Mutating a helical minibinder against ribosomal protein bS20

The target was bS20 from Chloroflexota, a protein of the small ribosomal subunit. The site lay along its helices and a short connecting loop, where lysines and arginines surrounded a few hydrophobic side chains. All structures and outcomes here came from prediction rather than measurement, and real binding may differ.

Target sequence: MPSLKSNRSQSNKYNVNLSIKTAIKSSITRLRNSVSAKDSAEETEKLLREASKVLDRAAKKNVIHKNNASRKKSRLQQLVNKSK

Starting binder, 76 residues: DIAELFKKIKALINAMAKLIAKLKDPEIRREHEKILEELQKKVEEAKKNGASEDDVQKLLHEAQNHVFDIELDPEQ

Backbone model:
């Protein structure tokens, strides 16, 4: 078992990515649930803003590609628009 | 070790190809296929140039991130 390599640095990067990935899944799920539940436009727009912020952060950290983040934001905006 | 890292990367690349094949939207498929091809080129360059273990670990993380990125897209 390798015990002398730079596990802390790799572990920190891995943990940061997991935190970002968890935030992405959580924010998108909350938004989809809000749309399905027919929540107020105010609540749904708030959750859309939160998901967009997390997607932008994920792209900045190279967890997802910028083009994919932009497409995901656009598709979520479309979902919210259709629910109105 | 480096050989083990490349083995893990190859497995993730195979998983990406399978996940991408399930996507119905051709624009989304092409976008992910382009990223997969770019990753494969980086892996080949790393093998050719004798990349450090740290550099190969960065490629492993990139592959793991791309699997996640694909999984976020719906299969509709």
């Amino acid at each position: 078992m390798p015990s002398l390599k730079s596990n802390r640095s790799q572990s920190n990067k891995y943990n940061v990515n997991l935190s970002i990935k968890t935030a992405i899944k959580s924010s998108i799920t909350r938004l989809r649930n809000s749309v399905s539940a027919k929540d107020s436009a105010e609540e749904t727009e708030k959750l859309l803003r939160e998901a967009s912020k997390v997607l932008d952060r994920a792209a900045k950290k190279n967890v997802i590609h910028k083009n994919n983040a932009s497409r995901k934001k656009s598709r979520l905006q479309q979902l919210v628009n259709k629910s109105k | 070790d480096i050989a083990e890292l490349f083995k893990k990367i190859k497995a993730l690349i195979n998983a990406m190809a399978k996940l991408i094949a399930k996507l119905k939207d051709p624009e989304i498929r092409r976008e992910h296929e382009k990223i997969l091809e770019e990753l494969q080129k980086k892996v080949e360059e790393a093998k050719k140039n004798g990349a450090s273990e740290d550099d190969v670990q960065k490629l492993l993380h990139e592959a793991q991130n791309h699997v996640f990125d694909i999984e976020l897209d719906p299969e509709q």

In the starting model, the binder's third helix lay against target Lys21, Ile24, Lys25 and the loop from Val63 to His65. Its second helix and acidic loop residues reached toward target Arg71 and Arg75. Each trial was compared with the incumbent, the best design up to that point.

Trial 1 combined H32P + D69F. Binder His32, in the second helix, grazed target Asn68 and Arg71. Binder Asp69, in the third, packed against target Ile64, hydrogen-bonded to Asn68 and the His65 backbone, and formed a salt bridge with Lys72. The pair was predicted to bind far worse, and no reliable complex emerged. Proline may have disrupted the helix and phenylalanine could not replace the polar bonds, so either could have been responsible.

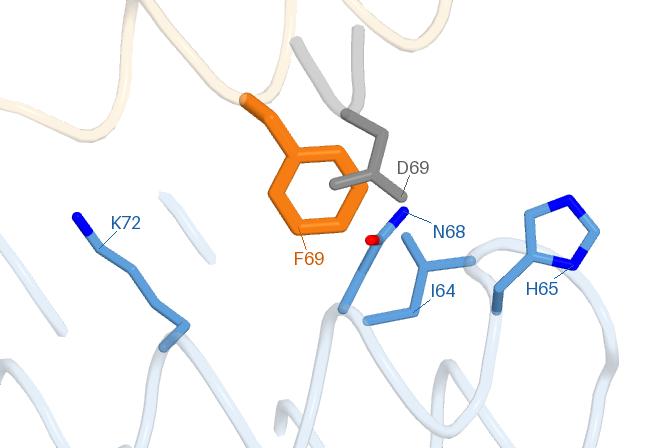
D69F beside target Ile64, His65, Asn68 and Lys72, with the old side chain gray, the new one orange and target residues blue. Each close-up shows one of several predicted models, with close polar atoms joined by dashes; a bond that most other predictions lack is treated as absent in the text.

Trial 2, N65Q, lengthened a third-helix residue that hydrogen-bonded to target Lys21 and packed against Val63. Predicted binding was essentially unchanged, and the starting design remained the incumbent. Gln65 bonded to target Asn62 instead, and the binder shifted. Binder Glu31 gained a salt bridge with target Arg75 while binder Ile35 left target His65, among other exchanges that apparently balanced out.

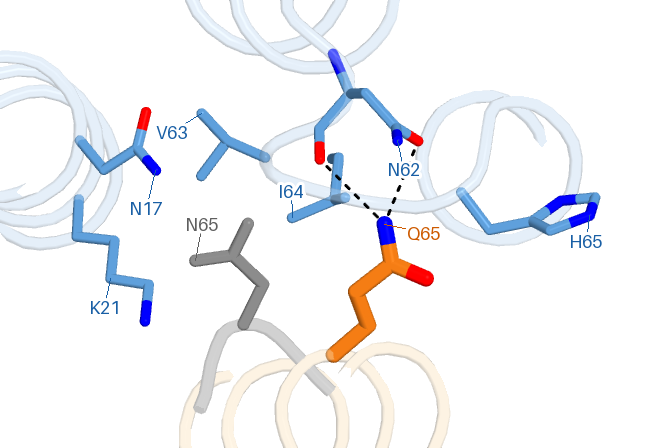
N65Q near target Lys21, Asn62 and Val63.

Trial 3 paired N65T + D73E, changing the same asparagine and a binder loop aspartate that formed salt bridges with target Arg71 and Lys72. The calculation strongly disfavored the variant and could not place it with confidence. Branched threonine may have suited the helix poorly, or the longer glutamate may have misplaced its charge; their effects were not separated.

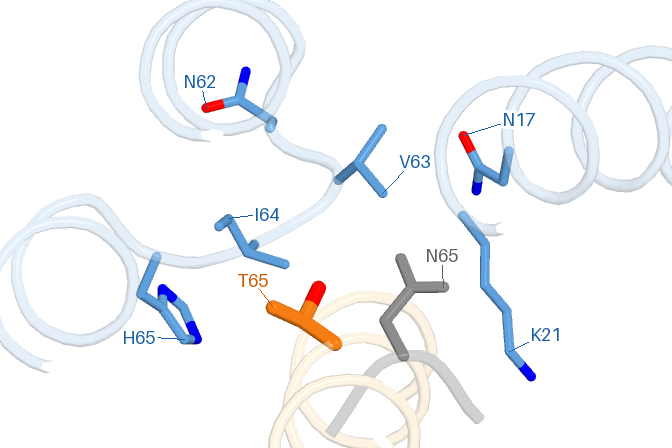
N65T near target Lys21, Val63 and Ile64.

In trial 4, I35L altered a second-helix residue resting on target His65. It performed about as well in silico and was not carried forward. Leu35 kept the contact, suggesting that either hydrophobic shape could cover the histidine ring.

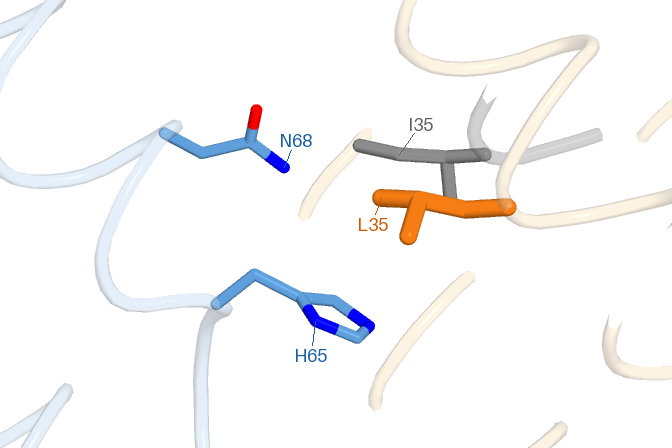
I35L beside target His65 and Asn68.

Trial 5 introduced I35S + Q64M. Binder Ile35 lay on target His65, and binder Gln64, in the third helix, only brushed target Tyr14 and Lys21. These mutations were predicted to impair binding. Met64 packed against Tyr14, but Ser35 held no lasting contact, and binder Glu27 lost its salt bridge to target Arg75. Uncovering His65 was a plausible cost, although the methionine could also have contributed.

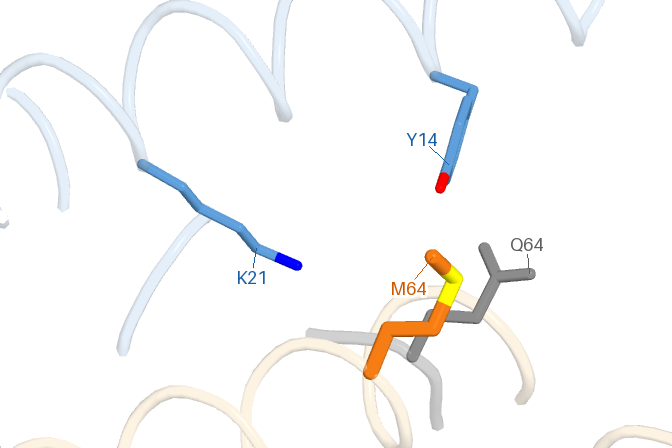
Q64M beside target Tyr14 and Lys21.

Trial 6 was F68A. Binder Phe68 projected from the third helix onto target Ile24, Ile64, Lys21 and Lys25. The alanine variant underperformed by a wide margin in silico, with no dependable docking position. A methyl group probably could not fill the hydrophobic patch formed by the isoleucines and the lysines' carbon chains.

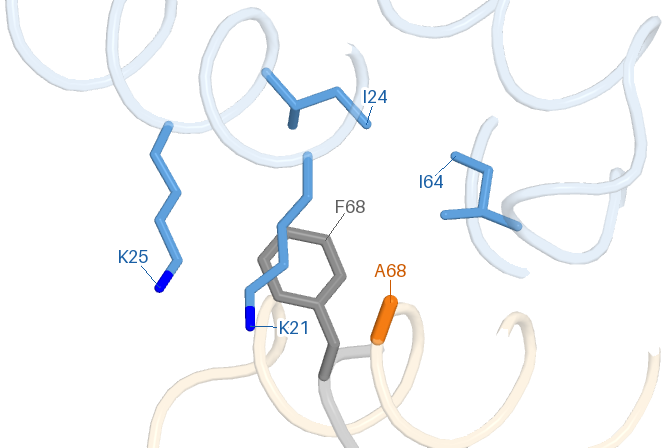
F68A among target Lys21, Ile24, Lys25 and Ile64.

Trial 7, F68L, put leucine on that same patch. It was predicted to bind worse, though less drastically than alanine. Leu68 touched target Asn17 and Lys21 but neither isoleucine, and binder Asn65 lost its hydrogen bond to Lys21. A new salt bridge from binder Glu71 to that lysine did not appear to compensate. The two replacements suggested that the patch needed the size and reach of the ring.

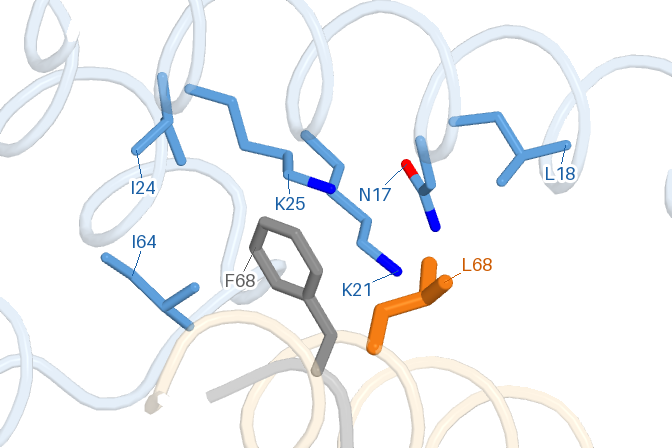
F68L among target Asn17, Lys21, Ile24 and Ile64.

Trial 8 made H32Y, at the binder histidine that skimmed target Asn68 and Arg71. The calculation strongly favored it, and it became the incumbent. Tyr32 itself made only glancing contact with target His65, Asn68 and Arg71. Elsewhere, binder Glu31 hydrogen-bonded to target His65, and binder His61 engaged target Gln10 and Lys13, while binder Asp25 and Glu27 gave up their salt bridges to target Arg75. The benefit may have come from reseating the binder, since the tyrosine's own contacts explained little.

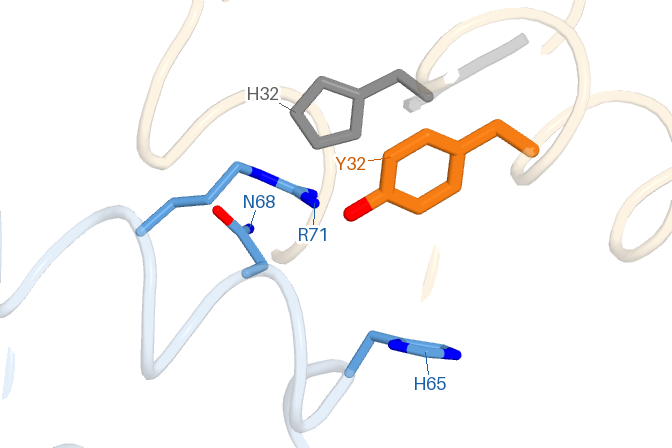
H32Y beside target His65, Asn68 and Arg71.

Trial 9 added L5F + E75D, in the binder's first helix and C-terminal tail respectively. Neither original residue touched the target consistently. Together the mutations were predicted to improve binding, and both joined H32Y in the new incumbent. Neither replacement made steady contact, but binder Leu72 packed against target Lys72, and binder Asp73 gained packing with target Asn68 and a salt bridge with Arg71. Some contacts went, including the bond from binder Glu31 to target His65. The effect was presumably indirect and could not be assigned to either mutation.

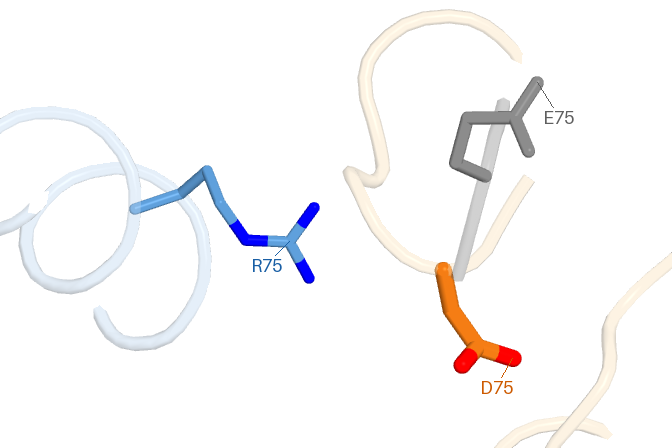
E75D near target Arg75.

Trial 10 tested Q57F + Q76P. Binder Gln57, in the third helix, packed against target Gln10, whereas the terminal Gln76 had no stable partner. The variant was predicted to bind much worse. Phe57 still lay on Gln10, Pro76 remained free, and binder Phe68 even added contact with target Val63, so the contacts left the decline unexplained.

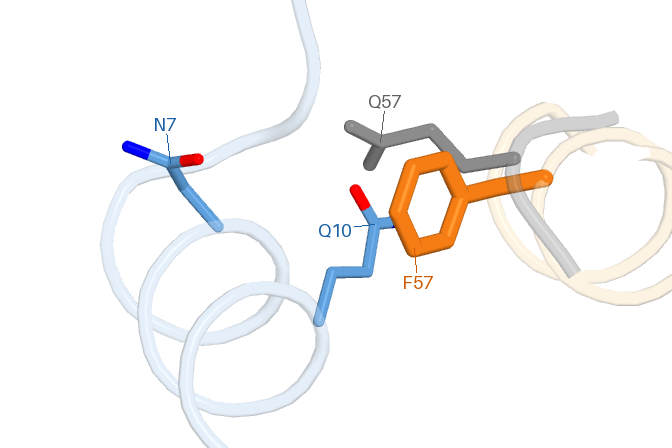
Q57F beside target Asn7 and Gln10.

Trial 11 used Q57F + D69G. Binder Gln57 rested on target Gln10, while Asp69 packed against target Ile64 and His65 and hydrogen-bonded to His65 and Asn68. This combination underperformed in silico. Phe57 retained its contact, but Gly69 kept only a backbone hydrogen bond to Asn68. Losing the carboxylate and loosening the helix were likely costs, though the phenylalanine's share was unknown.

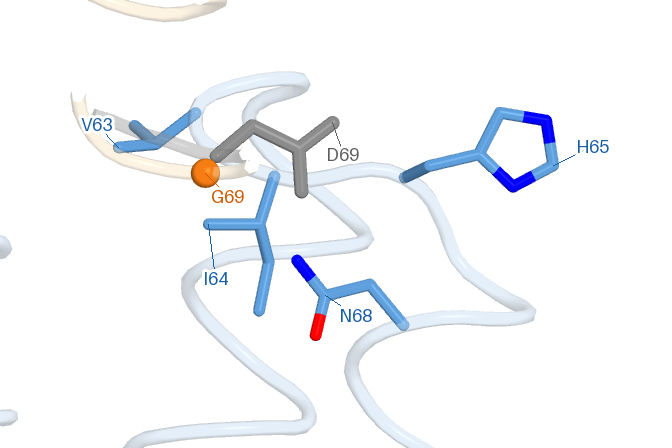
D69G beside target Val63, Ile64, His65 and Asn68.

In trial 12, E4M replaced a first-helix glutamate with no regular target contact. Binding was predicted to be severely impaired, and the model found no convincing arrangement of the two chains. No direct contact accounted for this. Removing a negative charge might have mattered against so basic a target.

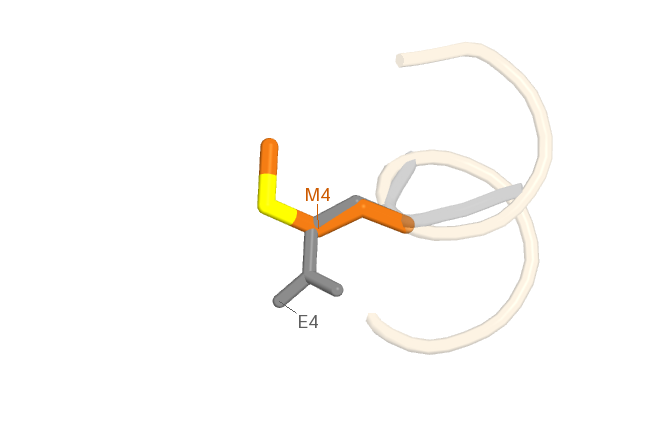
E4M overlaid on the incumbent's pose, with no target residue close enough to draw.

Trial 13 applied Q76P alone to the binder's unengaged last residue. It was heavily disfavored by the calculation. Pro76 just reached target Arg32, while binder Pro74 came away from target Arg71 and Lys72, and binder Gln57 left target Gln10. Proline may have constrained the tail unfavorably, and it could have been enough to explain trial 10.

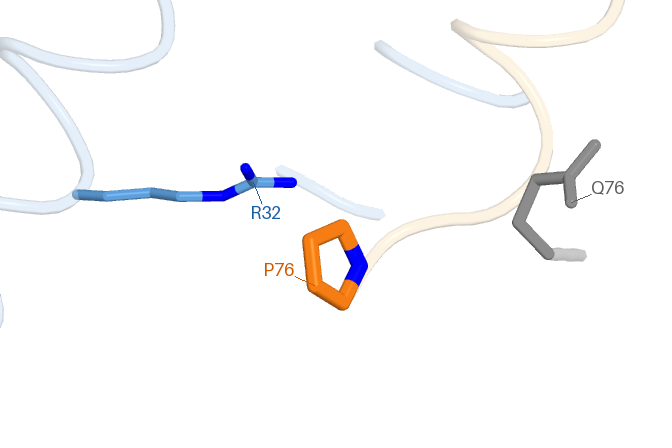
Q76P near target Arg32, with the old binder overlaid on the new pose.

Trial 14 brought together Q57F + Q64M, at binder glutamines that respectively packed against target Gln10 and lightly touched Tyr14 and Lys21. The design fared far worse in silico and yielded no trustworthy pose. Hydrophobic groups may have suited this largely polar stretch poorly. Every variant containing either mutation had underperformed, but neither had been tested alone.

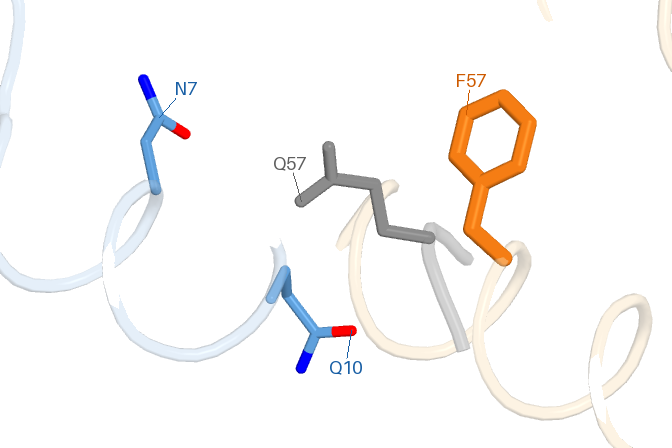
Q57F overlaid on the incumbent's pose, beside target Asn7 and Gln10.

Trial 15, Y32F, removed the hydroxyl from the binder tyrosine at the edge of target Asn68 and Arg71. The calculation disfavored it sharply. Phe32 made no persistent contact, and binder Pro74 lost its packing against target Arg71, Lys72 and Arg75. The hydroxyl thus seemed to help position the binder, although no steady hydrogen bond from it to the target was evident.

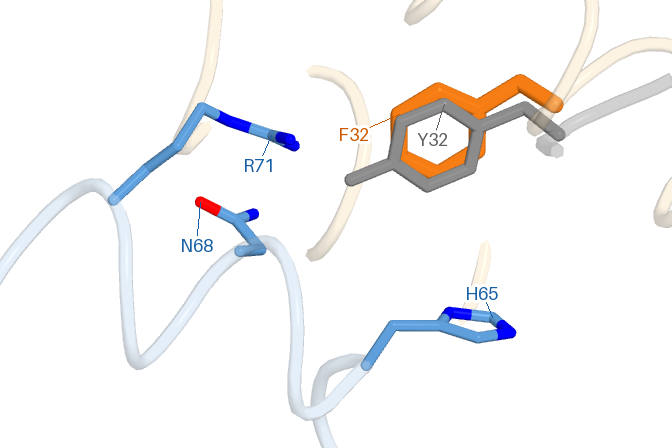
Y32F near target His65, Asn68 and Arg71.

Trial 16 combined Q64H + D73N. Binder Gln64 brushed target Tyr14 and Lys21, and binder Asp73 packed against target Asn68 and formed a salt bridge with Arg71. The pair was predicted to impair binding greatly. His64 only grazed Lys21. Asn73 hydrogen-bonded to Asn68 but lacked the salt bridge, and binder Pro74 slipped off target Arg71 and Lys72. The lost charge was a reasonable suspect, though it was not isolated.

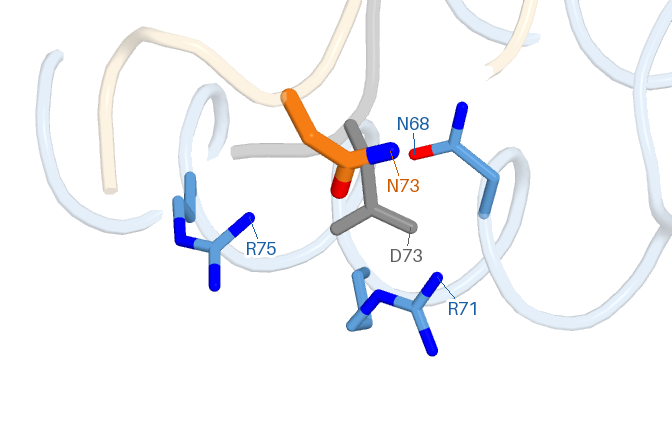
D73N beside target Asn68, Arg71 and Arg75.

The best design was that of trial 9, carrying L5F + H32Y + E75D. It was predicted to bind far better than the start, with a confidently modelled interface.

Final binder: DIAEFFKKIKALINAMAKLIAKLKDPEIRREYEKILEELQKKVEEAKKNGASEDDVQKLLHEAQNHVFDIELDPDQ

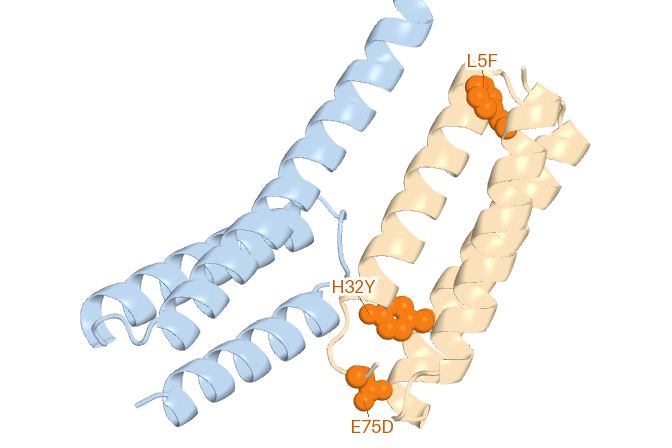
The final complex, with the target pale blue, the binder pale orange and side chains that differ from the start as orange spheres.

Overall, the predictions favored a large hydrophobic ring at binder position 68 over target Ile24 and Ile64, with binder Leu72 alongside, and either isoleucine or leucine at 35 against target His65. Polar binder residues surrounded this core: Asp69 bonded to target His65 and Asn68, Glu31 and Asp73 paired with target Arg71, and an amide at 65 reached target Lys21 or Asn62. Farther along, binder Asp54, Gln57 and His61 met target Ser6, Gln10 and Tyr14. Tyrosine was preferred at binder position 32, and the Phe5 and Asp75 pair was favored despite making no steady contact.

The calculations argued against shrinking binder Phe68, removing the Tyr32 hydroxyl, replacing Glu4 with methionine or ending the chain in proline. Less certainly, because the evidence came from paired mutations, they also disfavored replacing binder Asp69 or Asp73 and placing hydrophobic side chains at 57 or 64.